Student: The target is a Peptidase M15A C-terminal domain-containing protein from Pseudomonadota, possibly just one domain of it: MQISKNFHLLELIHSDTAIERGIKNTPSTQHKANLVEATHRLWQPVRDLLGVAMRVNSGYRSHALNRAVNGSQTSAHSHGLAIDFVAPKFGNTRQIAKFLASELPRRGIRFDQLILEHPDALRSWIHLGYKHPDGRQRGQLLTAVKKGGKTVYLKGLH

The starting binder is this nanobody: QVQLVETGGGLVQPGGSLRLSCTASGFTISLFEMNWVRQAPGKGLEWLSSIRGSESDITYADSVKGRFTISRDNAKNTLYLQMNSLQPDDTAVYFCARFLFLAGGPYPNYWGQGTQVTVSS

Here is the predicted structure of the unmutated complex.
């Protein structure tokens, strides 16, 4: 199912972890509706602003898949309300995060979370949350880093 | 049992070329994102390149873009890194790796022993 100009449902449900572990990752009707809304309201506008392909590392995660990747029980991914992505032809994850943090508010494009994930690690990505599971769009800017083997969320983009 | 074995390292003069190979067993490389990573003496790991699916889904770190080429042969289950215009600061142990992306960050769940590349006169 092609959702928008640049996004197909299959890329929003694909998971390397699901393939490796044989985990079914099938969204419900409501989760598909959330993916469609988030795509039209956020993923596609972001793709248009970046001007290059977005590589989605993770989109929808079933409860089983979310547990397998050590995701939060309240994860927006489990509702089809978030994606993790990179866009290497645009730049590194700091460049992407700073660009979107400036341009999304200027254009009135609302979101819940923009998280710069592990910018100094071997691999980094952007977590973009469309809505909190309770419906909020807080516009939070965060940086996830490892301290003492645990993930810590810092306010702002570092 | 999953294994990755790197070969093709060695000593090369500045400006030279080298081709690394990584043979995978226990899984099909075309189903996963495969990566090249290096570690220079006294430094941390540096990601270099990844390939997923077809050759059109390839990315490079800025430090190697234009000089290094990732490719694979799915029939041989083998990943390659062609390295051209090598410089002394390319001296490192080179690894191929497959990552899992967990909430706490990417983990190399499988990588090889590495192959040494030394660039010096």

How does it sit on the target?

Tutor: All the structures and binding outcomes here are predictions, with no measurements behind them. Numbering runs sequentially along each chain, without an antibody scheme.

The binder's CDR3 loop supplies much of the interface, reaching the target's E20, V69, H118, L122, R123 and W125. CDR1 meets the target's D16, E20 and R123, CDR2 gathers around its R55, and framework residues V37 and W47 lie against its L122.

Student: Take a variant with R to D at position 52 and L to N at position 100. The binder's R52 lies against the target's like-charged R55, and its L100 rests on the target's E20.

Tutor: It is predicted to bind worse, and no reliable pose emerges. Lost packing may outweigh any relief of charge repulsion, but neither substitution can be blamed separately.

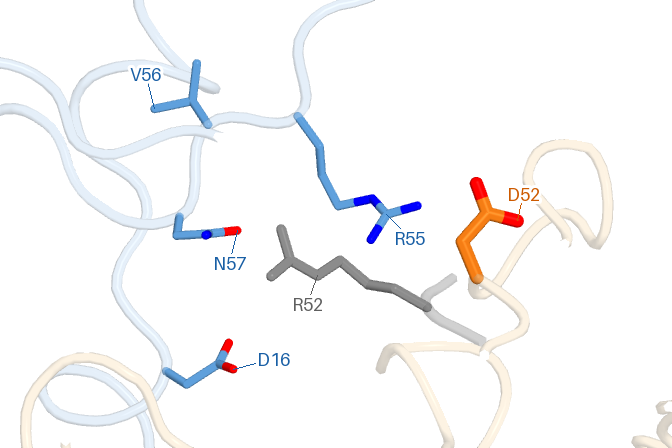
R to D at position 52 near target D16, R55 and N57, with the old side chain gray, the new one orange and target residues blue. Each close-up shows one of several predicted models, with close polar atoms joined by dashes; the discussion ignores those that don't recur across predictions.

Student: What about A to G at position 103 with G to Y at position 105? A103 shares a backbone hydrogen bond with target V69, while G105 grazes target H118 and W125.

Tutor: The pair is computed to be unfavorable, and the binder's placement becomes uncertain. Glycine might loosen the loop, or tyrosine might crowd it.

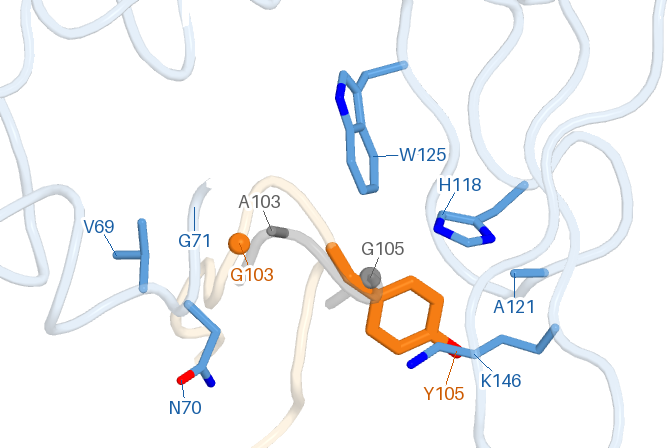
A to G at position 103 and G to Y at position 105, with target V69, H118 and W125.

Student: And G to Q at position 105 with P to I at position 106? That proline sits against target R123 and W125.

Tutor: This variant is predicted to bind worse, with no dependable structure to inspect. Proline restrains the backbone, so losing it may disturb the loop, though the glutamine could also be responsible.

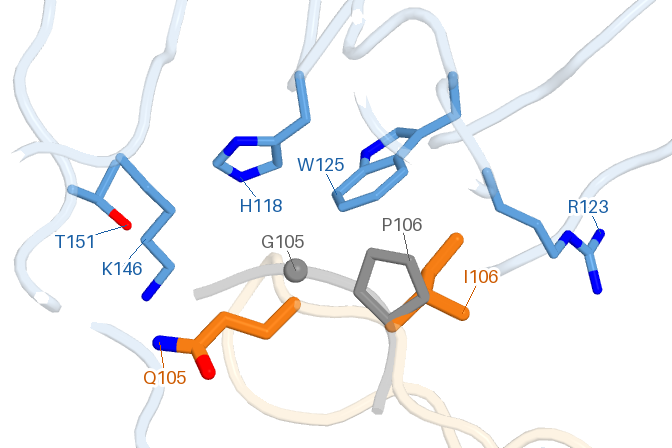
G to Q at position 105 and P to I at position 106, with target H118, R123 and W125.

Student: G104 hydrogen-bonds through its backbone to target H118. What does G to Q at position 104 do?

Tutor: It is predicted to be harmful, and the pose is left in doubt. This spot probably needs glycine's small size or the backbone angles it permits.

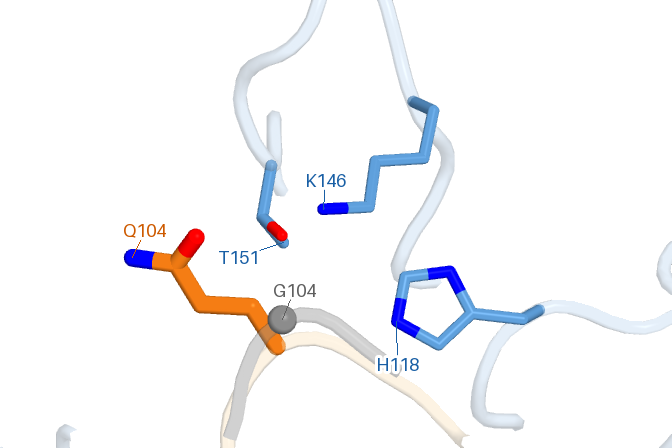
G to Q at position 104, with target H118, K146 and T151.

Student: How about F to L at position 99, where the ring presses on target L122 and R123?

Tutor: The substitution is computed to be unfavorable. No trustworthy pose results, but since leucine is also hydrophobic, the ring's size or flat face likely matters.

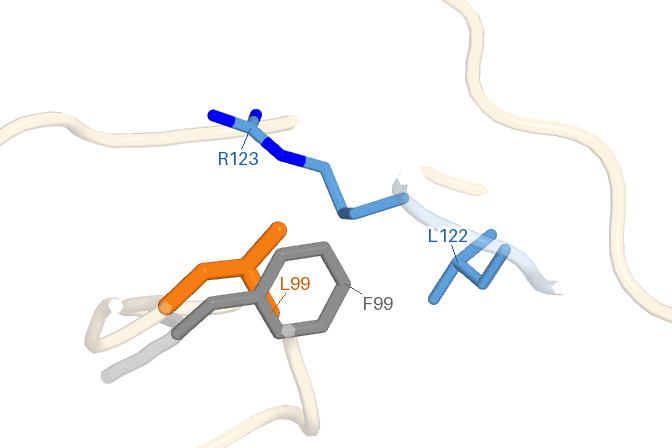
F to L at position 99, with target L122 and R123.

Student: F101 leans on target W125. What happens with F to Y at position 101?

Tutor: Predicted binding is about the same, so the parent stays. The tyrosine only brushes target T17, V69 and R123, and its hydroxyl appears to find no useful partner.

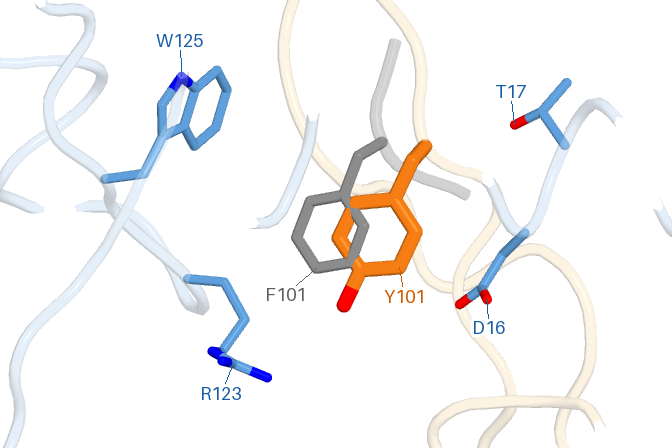
F to Y at position 101, with target T17, R123 and W125.

Student: What about G to P at position 105, the glycine in light contact with target H118 and W125?

Tutor: Proline is predicted to be harmful, leaving no convincing placement. Its ring may force a backbone shape that this loop accommodates poorly.

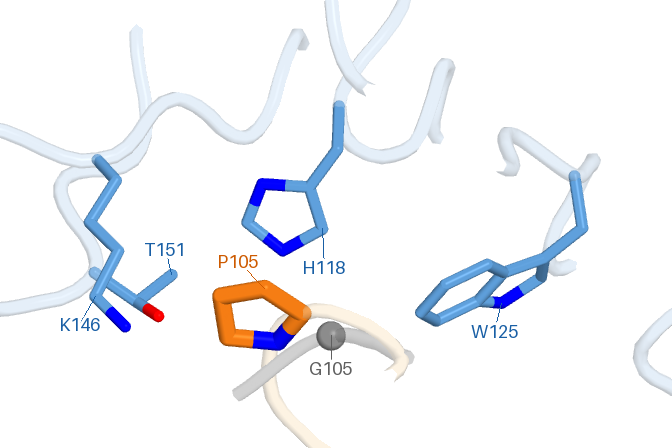
G to P at position 105, with target H118, W125 and K146.

Student: Suppose S to L at position 50 accompanies F to L at position 99. S50 hydrogen-bonds to target R55, and F99 covers target L122 and R123.

Tutor: The variant is predicted to bind worse, and its pose is unresolved. Leucine cannot keep serine's side-chain hydrogen bond, but the substitution at 99 is unfavorable alone, so the effect at 50 is unclear.

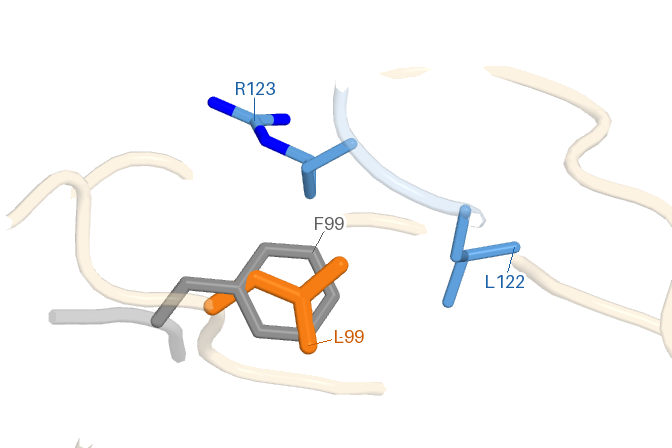
F to L at position 99, beside target L122 and R123.

Student: L102 rests against target V69. What comes of L to D at position 102?

Tutor: This variant is predicted to bind better and becomes the parent. The pose shifts, and D102 hydrogen-bonds to target S15 and T17, including the T17 backbone, while fitting against S58. Hydroxyls and backbone amides suit a carboxylate, which probably offsets the like charge of target D16 nearby.

Elsewhere, the binder's L100 and F101 gain contacts with target D16. Target R123 gains a bond to the L100 backbone but loses the binder's E33, N35 and W47.

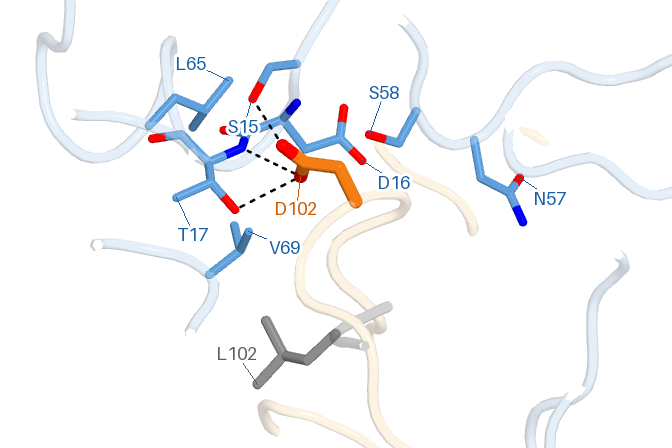
L to D at position 102, with the old binder laid onto the new pose, near target S15, D16, T17, S58 and V69.

Student: In this parent, A103 just skims target T17 and V69. What about A to W at position 103?

Tutor: It is predicted to be harmless but no help, and is not kept. Tryptophan settles against target V69, while the binder's L100 loses its backbone bond to target R123, perhaps an even trade.

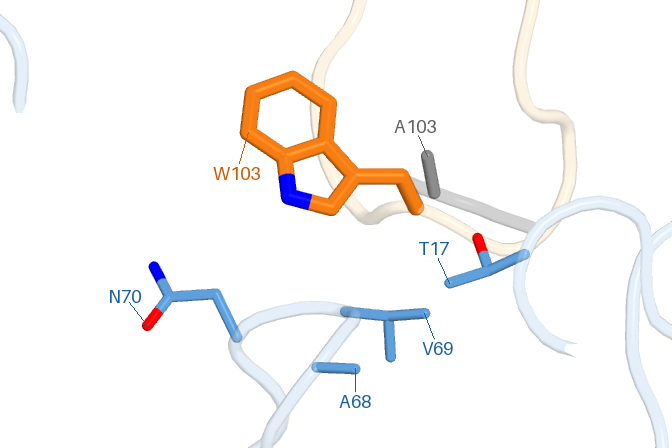
A to W at position 103, with target T17 and V69.

Student: G105 now lightly touches target R123 and W125. How does G to D at position 105 fare?

Tutor: It is computed to be favorable and is carried forward. The aspartate itself only grazes target W125. The binder's E33 regains its salt bridge to target R123, W47 returns to that arginine, and P106 meets target W125, while hydrogen bonds from the binder's L100, F101 and Y110 disappear.

The benefit may come indirectly, through loop shape. The earlier substitutions here differ in both chemistry and parent pose, so they need not mean that glycine is essential.

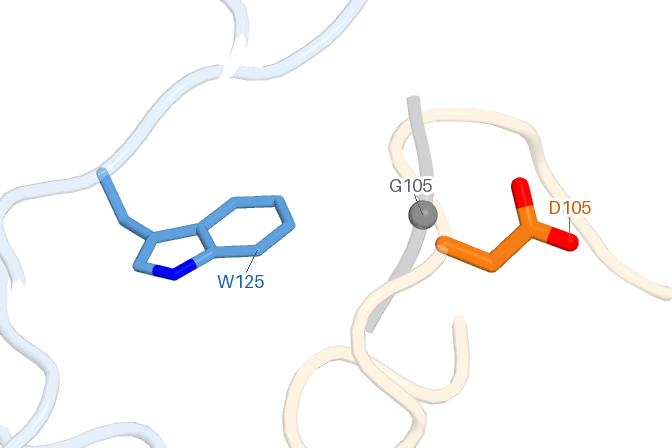
G to D at position 105, with target W125.

Student: And A to S at position 103, where alanine still has only glancing contact with target T17 and V69?

Tutor: The substitution is predicted to be neutral, so alanine stays. Serine touches the same residues just as faintly. The binder's F101 gains a backbone bond to target D16, and its W47 loses target R123.

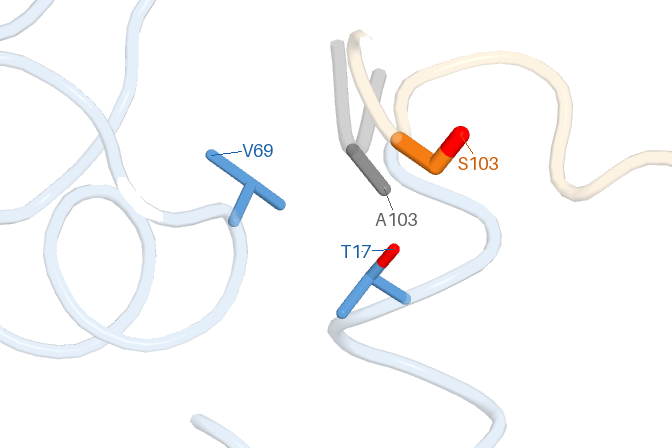
A to S at position 103, with target T17 and V69.

Student: F101 now lies against target N57 and R123. What does F to L at position 101 give?

Tutor: It is predicted to be helpful, giving a new parent. Leucine keeps both contacts, and its backbone hydrogen-bonds to target D16 and R123, although the binder's W47 and P106 lose some packing. Unlike tyrosine, a smaller side chain may let the backbone settle closer.

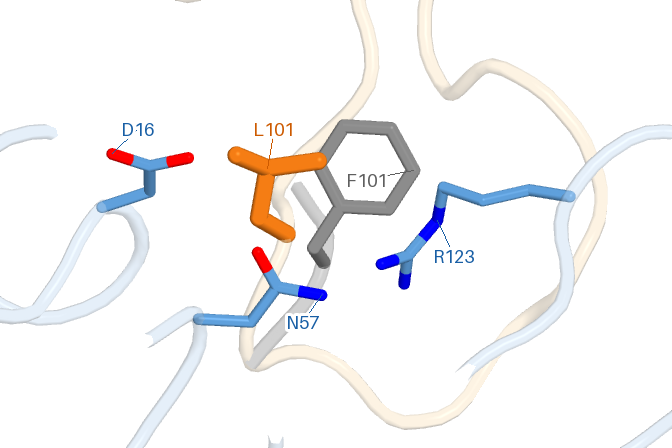
F to L at position 101, with target D16, N57 and R123.

Student: What about A to L at position 103, again starting from slight contact with target T17 and V69?

Tutor: Computed binding is essentially unchanged, and the parent stands. Leucine reaches target V69, as tryptophan does, so extra packing there seems to be worth little.

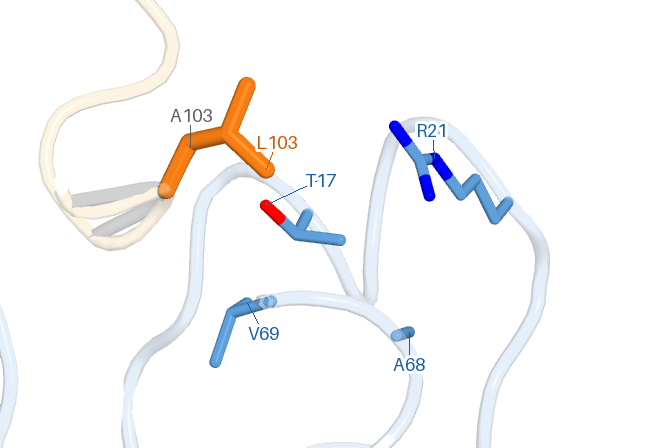
A to L at position 103, with target T17 and V69.

Student: In CDR2, I58 has no lasting contact with the target. What follows from I to T at position 58?

Tutor: It is predicted to be harmless, without a gain, and is not adopted. Threonine makes no steady contact either, which may be why little changes.

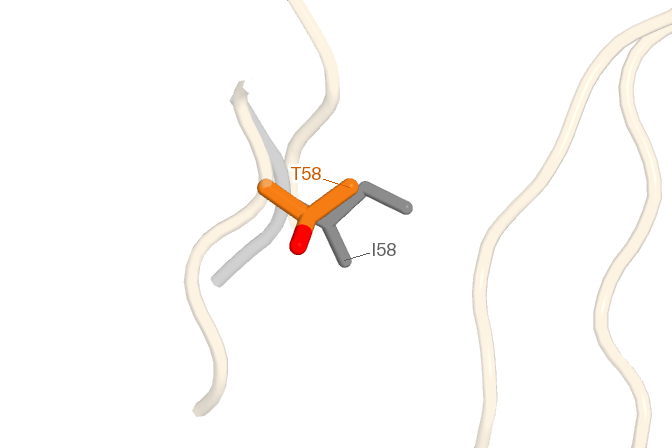
I to T at position 58, with no target residue close enough to draw.

Student: What about D to L at position 102? The aspartate bonds to target S15 and T17 and lies against S58, near D16.

Tutor: That variant is predicted to bind far worse, so aspartate stays. Leucine contacts target N57, S58, V69 and D84 but cannot make those hydrogen bonds, and the binder's L100 and L101 lose target D16. New contacts with target E20 and K146 evidently fail to compensate. This supports the polar network as the reason aspartate is preferred.

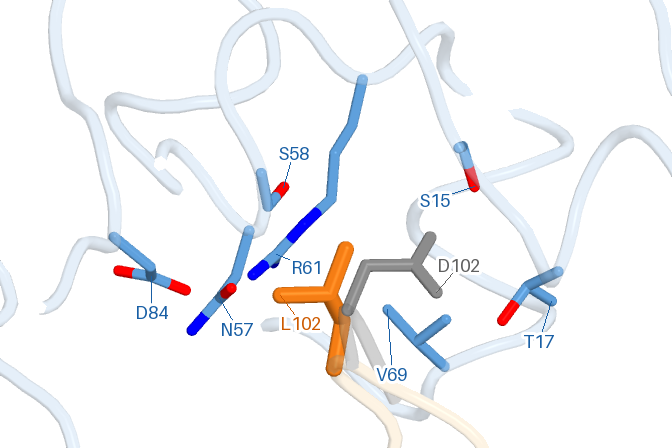
D to L at position 102, with target S15, T17, N57, S58, V69 and D84.

Student: Consider I to F at position 29, in CDR1, together with I to T at position 58. Neither isoleucine touches the target consistently.

Tutor: The pair is computed to be favorable, and both are kept. Neither new residue makes steady target contact, though the binder's T59 gains a hydrogen bond to target R55. Since T58 alone is neutral, F29 or the combination seems responsible, but the contacts do not explain how.

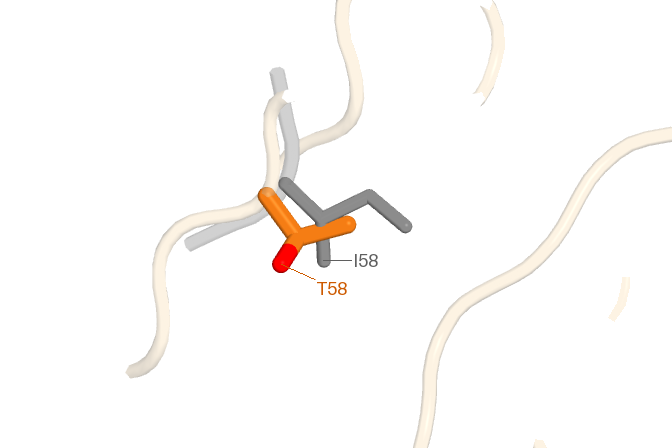
I to T at position 58, with no target residue near enough to appear.

Student: Which design comes out best overall?

Tutor: The one carrying F29, T58, L101, D102 and D105. It has a confidently modelled interface and is predicted to bind far better than the start: QVQLVETGGGLVQPGGSLRLSCTASGFTFSLFEMNWVRQAPGKGLEWLSSIRGSESDTTYADSVKGRFTISRDNAKNTLYLQMNSLQPDDTAVYFCARFLLDAGDPYPNYWGQGTQVTVSS

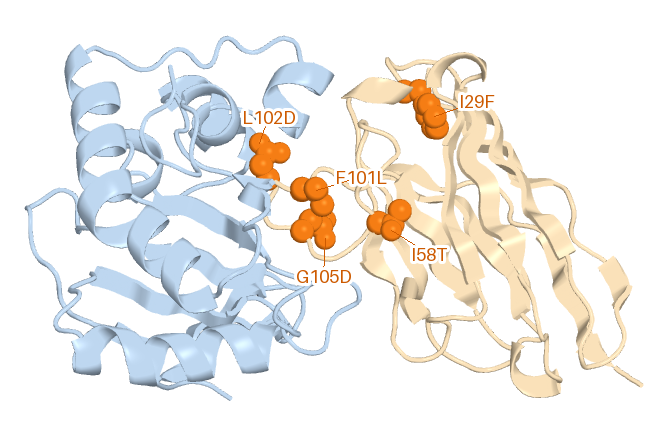
The whole final complex, with the target pale blue, the binder pale orange and side chains that differ from the start as orange spheres.

Student: So what does this target want from a binder?

Tutor: Most clearly, the predictions favor aspartate at binder position 102, accepting hydrogen bonds from target S15 and T17. Around it they favor phenylalanine at 99 against target L122 and R123, leucine at 101 with its backbone bonded to target D16, and aspartate at 105. F29 with T58 helps for less obvious reasons.

The modelled interface also surrounds target L122 with the binder's hydrophobic V37, L45, W47, Y107 and P108. It pairs the binder's acidic E33 and D57 with target R55, and its R98 with target E20, although no variant probes these positions.

Position 103 tolerates small or large side chains without benefit. The predictions argue against leucine at 102 and, at least in the starting pose, leucine at 99, glutamine at 104 and proline at 105.